The surface that this antibody Fv covers on its target, a DUF47 family protein from Bacillus, is largely helical. Glutamates lie toward either end, and between them an arginine stands beside a strip of aliphatic side chains.

Target sequence: MDDVVKMNQFLESDLRMAIVEVICIEELARMLVRAVHEGDSERAENAIRDIRKSHNELNRLRENKRKFSDAMKIMEQSQSLTELIEKLERMF

Starting Fv: VH: EVQLVQSGAEVKKPGSSVKVSCKASGYTFTDYYMHWVRQAPGQGLEWIGEIIPYDGSTKYNQKFKDRATLTVDKSTSTAYMELSSLRSEDTAVYYCARLFPGPGELIIDVWGQGTLVTVSS VL: DIQMTQSPSSVSASVGDRVTITCKASQSIYPLLAWYQQKPGKSPKLLIYKANILHSGVPSRFSDSGSGTDFTLTISSLQPEDFATYFCQQERNLPLTFGGGTKVEIK

Computed backbone of the complex, before any changes:
Amino acid sequence: MDDVVKMNQFLESDLRMAIVEVICIEELARMLVRAVHEGDSERAENAIRDIRKSHNELNRLRENKRKFSDAMKIMEQSQSLTELIEKLERMF
Amino acid sequence: EVQLVQSGAEVKKPGSSVKVSCKASGYTFTDYYMHWVRQAPGQGLEWIGEIIPYDGSTKYNQKFKDRATLTVDKSTSTAYMELSSLRSEDTAVYYCARLFPGPGELIIDVWGQGTLVTVSS
Amino acid sequence: DIQMTQSPSSVSASVGDRVTITCKASQSIYPLLAWYQQKPGKSPKLLIYKANILHSGVPSRFSDSGSGTDFTLTISSLQPEDFATYFCQQERNLPLTFGGGTKVEIK
């Protein structure tokens, strides 16, 4: 009841999308198991492909958080606009 | 008891602005997202945008991006929707609705009572 | 944007009838679909979310079945309080989009 899902993996503005992808992975996993039990290889392969797509999207969203955190740290440590631009260019 | 109470009906002239308020009670305001949706008379529902009260971030339907502004006042647990450059086709009932962004769930479960905005000459 | 096409636009039915309403999405959204009930002059009321989960307090005569892009709301035995407009909503992508609605009328 009191356990909030840890949301520090994602920017708050990305959280809705992350929740959507997690919901999709949960359902696709159920579909995969069902397809395996039924011997439906095509449906199983489609589910695996779609799970990979959702997982990749989650990784992209996690990367947004990491990039933001790194940029904030660089901004705090930089002493000139030139230094800031050089550091940010190496990140991307 | 969870409630969203909106400001009263408004009559506006074309070209003006309207600001609708939505006061939340009975829950932790910053734990939920606030959505705004409108319904023209006899028509379907149209999403305007969302605001995340925790940090104030917003996302807008592209149709409204240049005219809609969503804000919150955390101290009063109130969300606001402002629509500028009003036209007659903006005549609608405007709703606020909260969304729960929980683990494994996205639920719009509570709606305000609606605010009729009438735009006429 | 994901278009939501809902049919029929209206249905006339008697108390006790089985009523079905369909909703089609322009791309795959399962399970991110919700159903709402709206009575005249009132705000929408959530019935079903995540395609097949009844919201708290919703009678078991309401159900959904569907996959990918095609969803069906069923009222197994229509009651007097069920005369209302029903609409679906997808939550897969922003902007959130709604079906055009189905008015369920008595008679």
């Amino acid at each position: 009841m009191d356990d909030v899902v840890k949301m520090n993996q994602f920017l708050e503005s990305d959280l809705r999308m992350a929740i959507v992808e997690v919901i999709c992975i949960e359902e696709l996993a159920r579909m995969l198991v069902r397809a395996v039990h039924e011997g439906d290889s095509e449906r199983a392969e489609n589910a695996i492909r779609d799970i990979r797509k959702s997982h990749n999207e989650l990784n992209r969203l996690r990367e947004n958080k990491r990039k933001f955190s790194d940029a904030m740290k660089i901004m705090e440590q930089s002493q000139s606009l030139t230094e800031l631009i050089e550091k940010l260019e190496r990140m991307f | 008891e969870v409630q969203l109470v909106q400001s009263g009906a408004e009559v506006k002239k074309p070209g003006s602005s309207v600001k609708v308020s939505c006061k939340a009670s009975g829950y932790t305001f910053t734990d939920y997202y606030m959505h705004w949706v409108r319904q023209a008379p006899g028509q379907g529902l149209e999403w305007i945008g969302e605001i995340i009260p925790y940090d104030g971030s917003t996302k807008y339907n592209q149709k409204f991006k240049d005219r809609a502004t969503l804000t919150v006042d955390k101290s009063t647990s109130t969300a606001y929707m402002e629509l500028s450059s009003l036209r007659s086709e903006d005549t609608a009932v405007y709703y606020c609705a909260r969304l729960f962004p929980g683990p494994g769930e996205l639920i719009i479960d509570v709606w305000g009572q609606g605010t009729l905005v009438t735009v006429s000459s | 944007d994901i278009q939501m096409t809902q049919s029929p636009s209206s249905v006339s039915a008697s108390v006790g009838d089985r009523v079905t309403i369909t909703c089609k999405a322009s791309q795959s959204i399962y399970p991110l679909l919700a159903w709402y009930q709206q009575k005249p002059g009132k705000s929408p009321k959530l019935l079903i979310y995540k395609a097949n989960i009844l919201h708290s307090g919703v009678p078991s005569r309401f159900s959904d079945s569907g996959s990918g892009t095609d969803f069906t709301l069923t009222i197994s035995s229509l009651q007097p309080e069920d005369f209302a407009t029903y609409f679906c909503q997808q939550e897969r992508n922003l902007p959130l989009t709604f079906g055009g609605g189905t008015k369920v009328e008595i008679k």

Binder residues carry the prefix HC (heavy chain) or LC (light chain), and residues without a prefix belong to the target. Numbering is sequential along each chain and follows no antibody scheme. Every structure and outcome here reflects a computed view of the interface, not a laboratory measurement. Each round mutates the best design so far, called the reference, which is initially the starting Fv.

Applied to this binder, HC Pro101Ile is predicted to be neutral for binding. The CDR-H3 proline only grazes Ile19, whereas isoleucine lies against Leu15, Arg16 and Ile19, and HC Leu99 also meets Arg16. However, HC Tyr33 loses a hydrogen bond to Glu12, which may offset the added packing. The reference is unchanged.

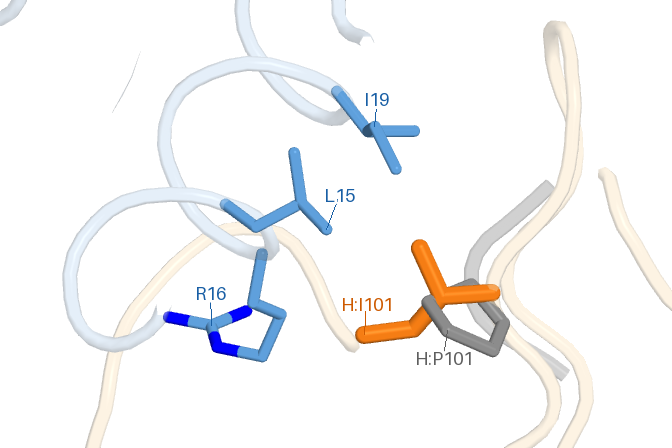
HC Pro101Ile is shown with Leu15, Arg16 and Ile19, the old side chain in gray, the new in orange and the target residues in blue. Throughout, dashed lines are the polar contacts of just the one model drawn; some don't hold up in repeat predictions, and the text doesn't count them.

The variant carrying HC Asp55Asn and LC Arg92Lys is modelled as a far weaker binder than the reference. HC Asp55 in CDR-H2 rests on Glu12, while LC Arg92 in CDR-L3 covers Val20 and Cys24 and forms a salt bridge with Glu21. Both mutations look conservative, yet the variant cannot be placed reliably. Lysine may lack the reach of arginine, although either change could be responsible.

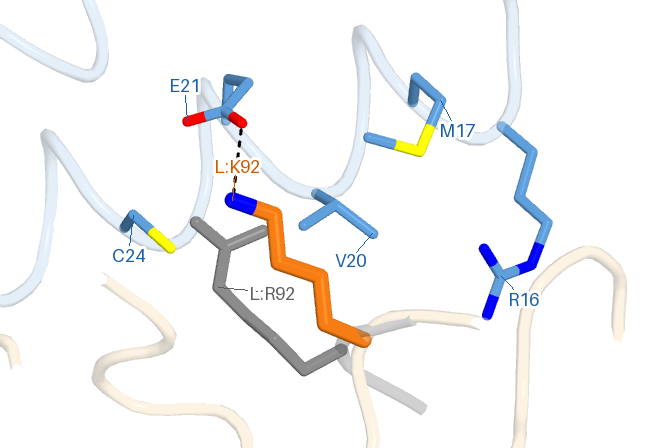
LC Arg92Lys is shown with Arg16, Met17, Val20, Glu21 and Cys24.

Predicted binding under HC Glu50Phe and LC Tyr30Ser is severely impaired. In the reference, HC Glu50 of CDR-H2 sits at the edge of Arg16, and LC Tyr30 of CDR-L1 leans on Glu27. No dependable pose emerges. Putting a bulky ring where an acid faces the arginine is a plausible cost, as is shortening the tyrosine.

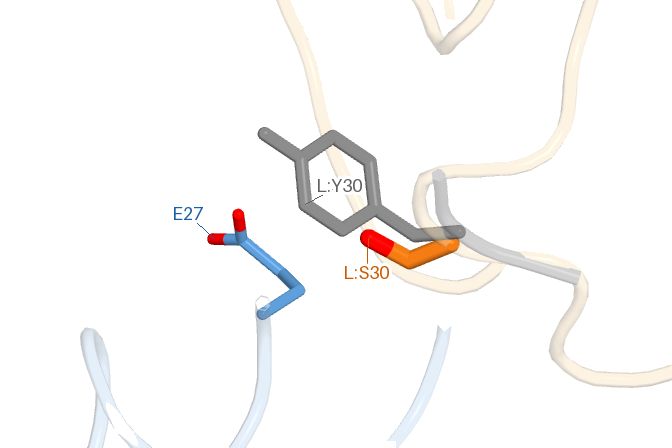
LC Tyr30Ser appears beside Glu27, with the variant laid onto the reference pose.

Together, HC Asp55Ala and HC Ser57Gly are expected to be neutral for binding. Trimming these CDR-H2 side chains removes the aspartate's contact with Glu12 and the serine's faint one with Ser13. HC Tyr33 also gives up a hydrogen bond to Glu12, and HC Leu106 leaves Val20. Neither trimmed side chain seems essential, but the reference stands.

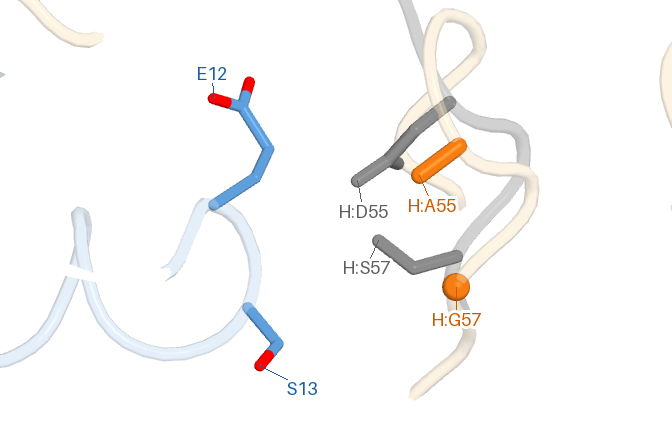
HC Asp55Ala and HC Ser57Gly are shown with Glu12 and Ser13.

Built from the same reference, the HC Glu50Lys variant is computed to be much the weaker binder. Its placement is too uncertain for contacts to be read, but this single mutation isolates the position. The glutamate's contact with Arg16 is marginal, so the likely explanation is electrostatic: a positive charge now sits near the arginine, and charges act beyond touching distance.

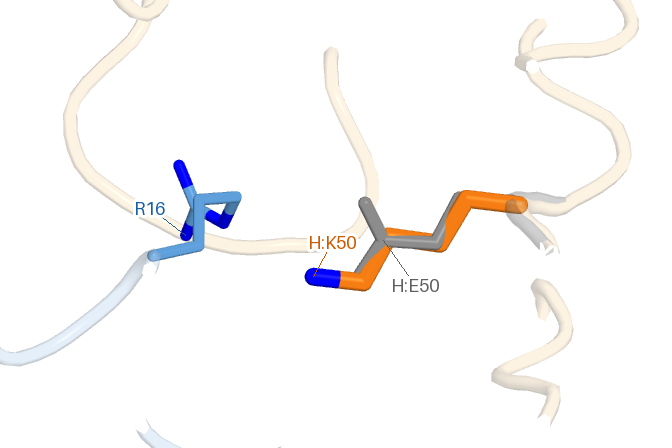
HC Glu50Lys appears beside Arg16, with the variant superposed on the reference pose.

Modelled binding under HC Lys59Tyr and LC Leu32Val is impaired. HC Lys59 in CDR-H2 hydrogen-bonds to the backbone of Ser13, and LC Leu32 in CDR-L1 spans Val20 and Ile23. The variant has no well-defined pose. Tyrosine may fail to replace the backbone bond, or the shorter valine may fall short of the aliphatic strip.

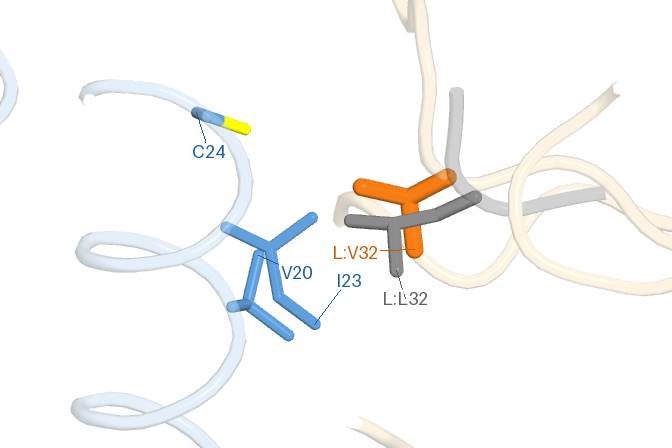
LC Leu32Val is shown with Val20, Ile23 and Cys24.

The pairing of HC Leu106Ile with LC Arg92Gln is predicted to be detrimental to binding. HC Leu106 in CDR-H3 nestles among Arg16, Ile19 and Val20, where branching closer to the backbone might fit less well. Glutamine, being uncharged, cannot keep the salt bridge from LC Arg92 to Glu21. Without a trustworthy pose, both explanations remain inferences.

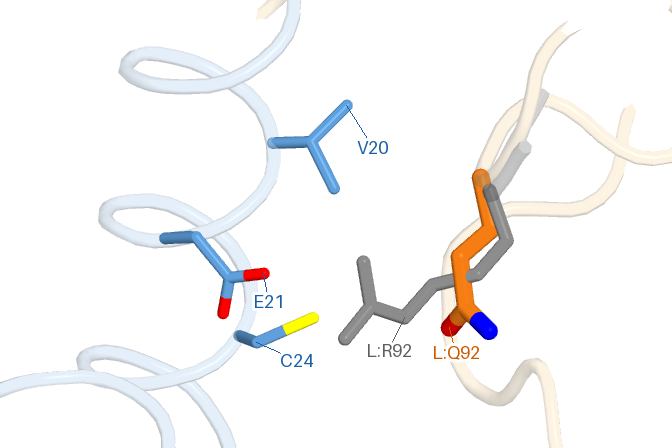
LC Arg92Gln is overlaid on the reference pose, near Val20, Glu21 and Cys24.

The HC Tyr33Arg variant is, by prediction, a far weaker binder. This CDR-H1 tyrosine hydrogen-bonds to the side chain and backbone of Glu12 and lies against Arg16. With arginine there, no convincing complex forms. Although it might pair with Glu12, arginine removes the ring and probably brings a like charge too close to Arg16.

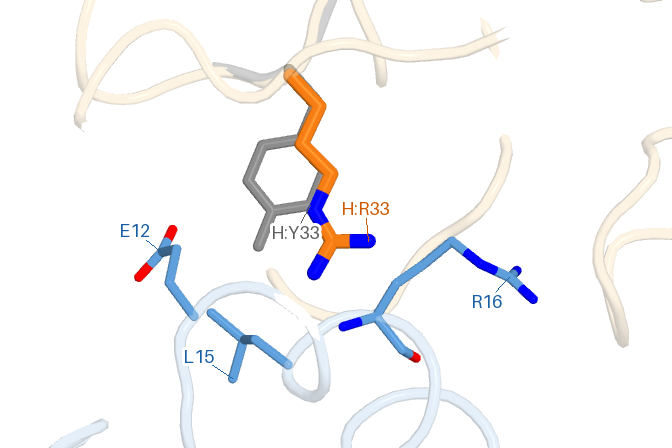
HC Tyr33Arg is overlaid on the reference pose, near Glu12, Leu15 and Arg16.

Computed binding under HC Leu106Tyr and LC Glu91Leu is preserved. The tyrosine keeps Arg16 and Val20 and exchanges Ile19 for Ile23. In CDR-L3, the backbone hydrogen bond from LC Glu91 to Arg16 gives way to a leucine that brushes Val20. Elsewhere HC Glu50 forms a salt bridge with Arg16, LC Ser28 hydrogen-bonds to the target's Asp50, and LC Lys50 meets Glu27, but Glu12 loses its bonds to HC Tyr33 and its packing with HC Ile52. Gains and losses appear to cancel, and the reference stays.

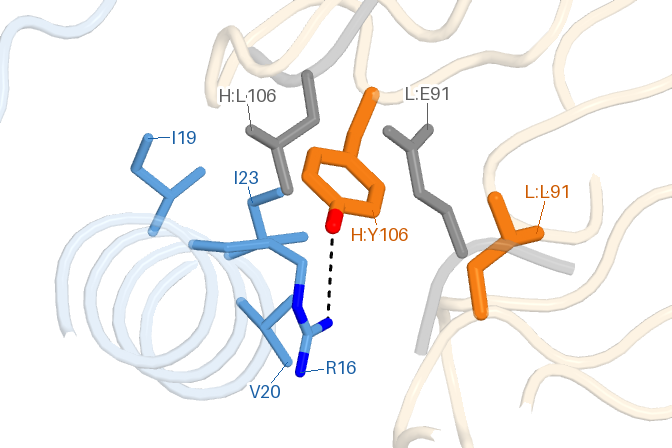
HC Leu106Tyr and LC Glu91Leu are shown with Arg16, Ile19, Val20 and Ile23.

Applied together, HC Gly104Ser and LC Leu96Phe are predicted to be beneficial for binding. The CDR-H3 glycine only skims Ile19 and Ile23, whereas serine hydrogen-bonds to Glu26. In CDR-L3, phenylalanine just reaches Arg16, where leucine has no lasting target contact. HC Glu50 now packs and forms a salt bridge with Arg16, although that arginine also nears the like charge of HC Lys59 and loses its bond to the LC Glu91 backbone, and HC Leu106 leaves Val20. The polar gains may outweigh these costs, though neither mutation can be credited alone. Both enter the reference.

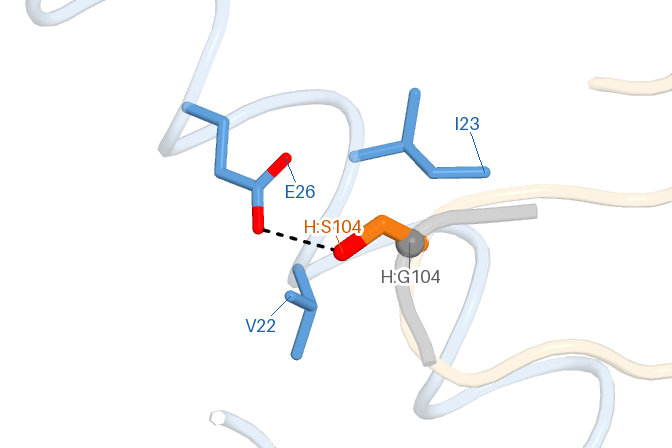
HC Gly104Ser is shown with Val22, Ile23 and Glu26.

Built from this new reference, the variant with HC Glu50Trp and LC Lys50Tyr is expected to bind far more weakly. Tryptophan cannot sustain the salt bridge to Arg16, and tyrosine replaces a CDR-L2 lysine that rests on Ile23. The pose is unresolved and the mutations are not separated, but the result fits the other rounds that remove HC Glu50.

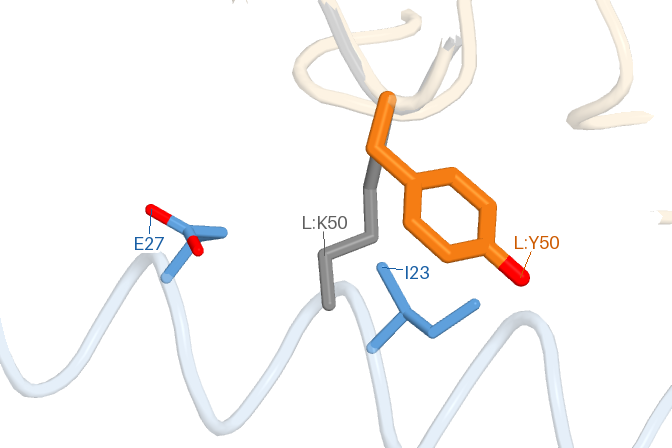
LC Lys50Tyr is overlaid on the reference pose, near Ile23 and Glu27.

Predicted binding under LC Arg92Lys and LC Leu94Glu is severely impaired. The lysine makes only glancing contact with Val20 and Cys24 and lacks the salt bridge to Glu21. Nearby in CDR-L3, glutamate replaces leucine's packing against Arg16 with a salt bridge, and LC Phe96 settles against the same arginine. The new ion pair apparently cannot repay what is lost, perhaps because burying a charge is costly.

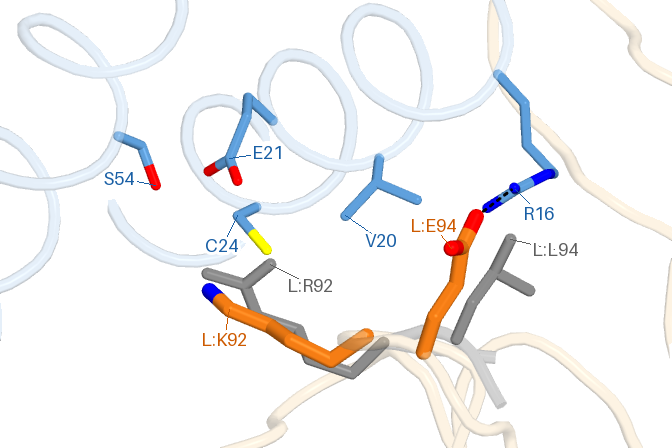
LC Arg92Lys and LC Leu94Glu are shown with Arg16, Val20, Glu21 and Cys24.

In combination, HC Asp55Ser and LC Tyr30Arg are modelled as neutral for binding. Serine hydrogen-bonds to Glu12, which the aspartate only grazes in this reference. The tyrosine here lies on Met31, while arginine packs and pairs with Glu27. Meanwhile HC Tyr33 loses a hydrogen bond to Glu12, and both it and HC Glu50 lose packing against Arg16. The exchange seems even, and neither mutation is kept.

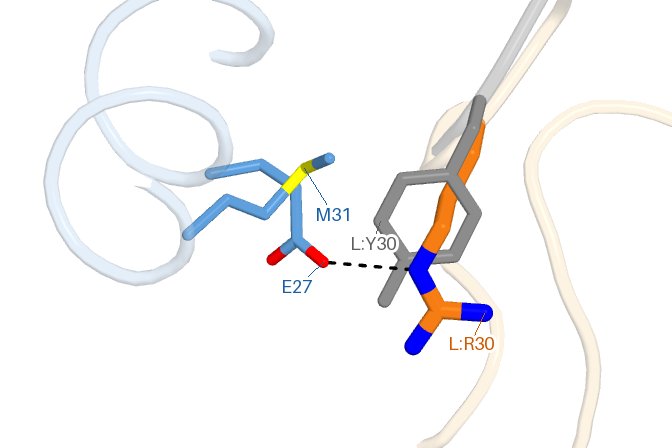
LC Tyr30Arg is shown with Glu27 and Met31.

The variant with HC Ile52Val and LC Tyr30Leu is computed to be the stronger binder. In CDR-H2, valine retains isoleucine's contact with Glu12, while the LC leucine lies on Glu27 instead of Met31. HC Tyr54 gains Glu12, and HC Tyr33 trades its bond to that side chain for bonds to the backbone of Leu15 and Arg16. HC Lys59 releases the backbone of Ser13. The smaller side chains may let the loops reseat, though their separate shares are unknown. This variant becomes the reference.

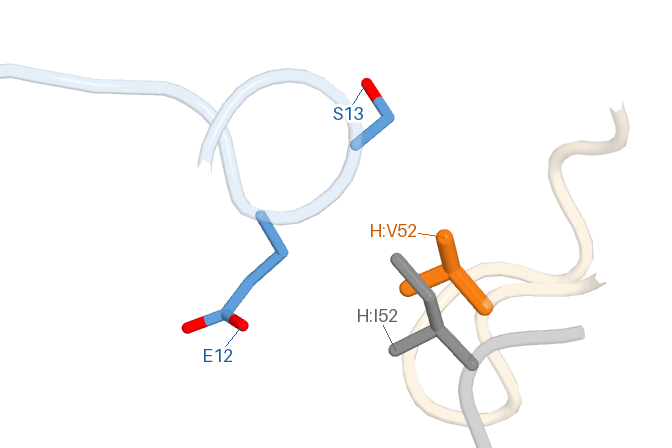
HC Ile52Val is shown with Glu12 and Ser13.

Predicted binding under HC Pro101Ile, made now from this reference, is improved. Proline touches Leu15, whereas isoleucine covers Leu15, Arg16 and Ile19 and forms a backbone-to-backbone hydrogen bond with Val5. HC Leu99 gains Arg16, and HC Leu106 gains Val20 and Ile23. Unlike proline, isoleucine has an amide hydrogen and a freer backbone. The Val5 bond is not seen in the first round, which suggests that the benefit depends on the intervening mutations. The change is kept.

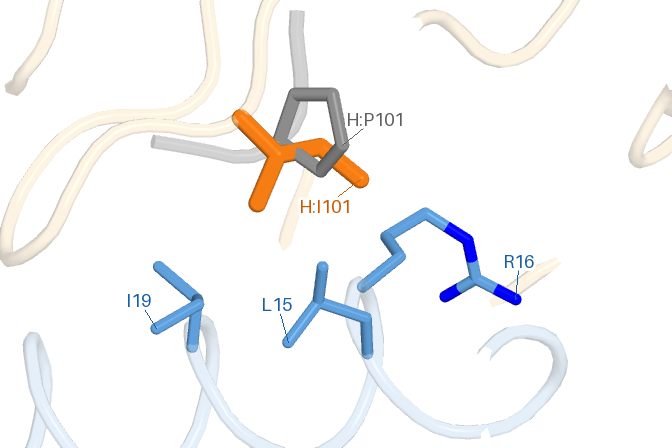
HC Pro101Ile is shown with Leu15, Arg16 and Ile19.

This last variant is the best of the series, combining HC Ile52Val, HC Pro101Ile, HC Gly104Ser, LC Tyr30Leu and LC Leu96Phe. It is predicted to bind far better than the starting Fv, with a confidently modelled interface.

Final Fv: VH: EVQLVQSGAEVKKPGSSVKVSCKASGYTFTDYYMHWVRQAPGQGLEWIGEIVPYDGSTKYNQKFKDRATLTVDKSTSTAYMELSSLRSEDTAVYYCARLFIGPSELIIDVWGQGTLVTVSS VL: DIQMTQSPSSVSASVGDRVTITCKASQSILPLLAWYQQKPGKSPKLLIYKANILHSGVPSRFSDSGSGTDFTLTISSLQPEDFATYFCQQERNLPFTFGGGTKVEIK

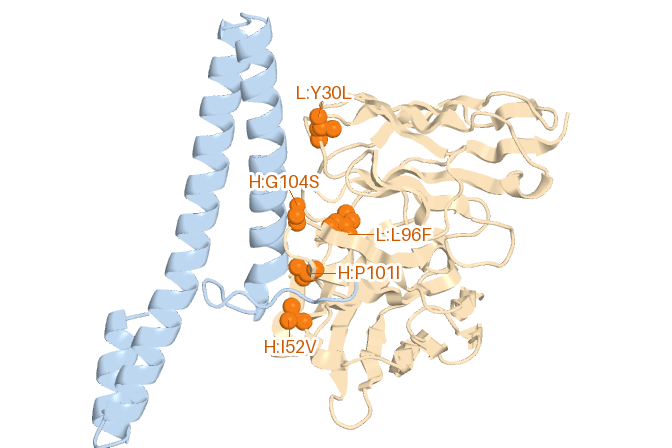
The whole final complex is shown with the target in pale blue, the binder in pale orange and the side chains that differ from the start as orange spheres.

The predictions favor a binder organized around Arg16, with an acid at HC 50, tyrosine at HC 33 and nonpolar packing from HC Leu99, HC Ile101 and LC Leu94. Along Ile19, Val20 and Ile23 they favor hydrophobic cover from HC Leu106 and LC Leu32, flanked by LC Arg92, which both packs and pairs with Glu21. Glu26 is met by polar partners, HC Ser104 and LC Lys50. The target's N-terminal loop is engaged by the HC Ile101 backbone, by packing from HC Tyr32, HC Phe100 and HC Pro103, and by a salt bridge from HC Asp31 to Lys6.

At the margins, HC 55 and HC 57 tolerate small residues, and valine at HC 52 with leucine at LC 30 is favored as a pair. The clearest thing to avoid is a positive charge at HC 33 or HC 50. Aromatic residues at HC 50 and lysine or glutamine at LC 92 also accompany weaker predicted binding, although each appears only alongside another mutation.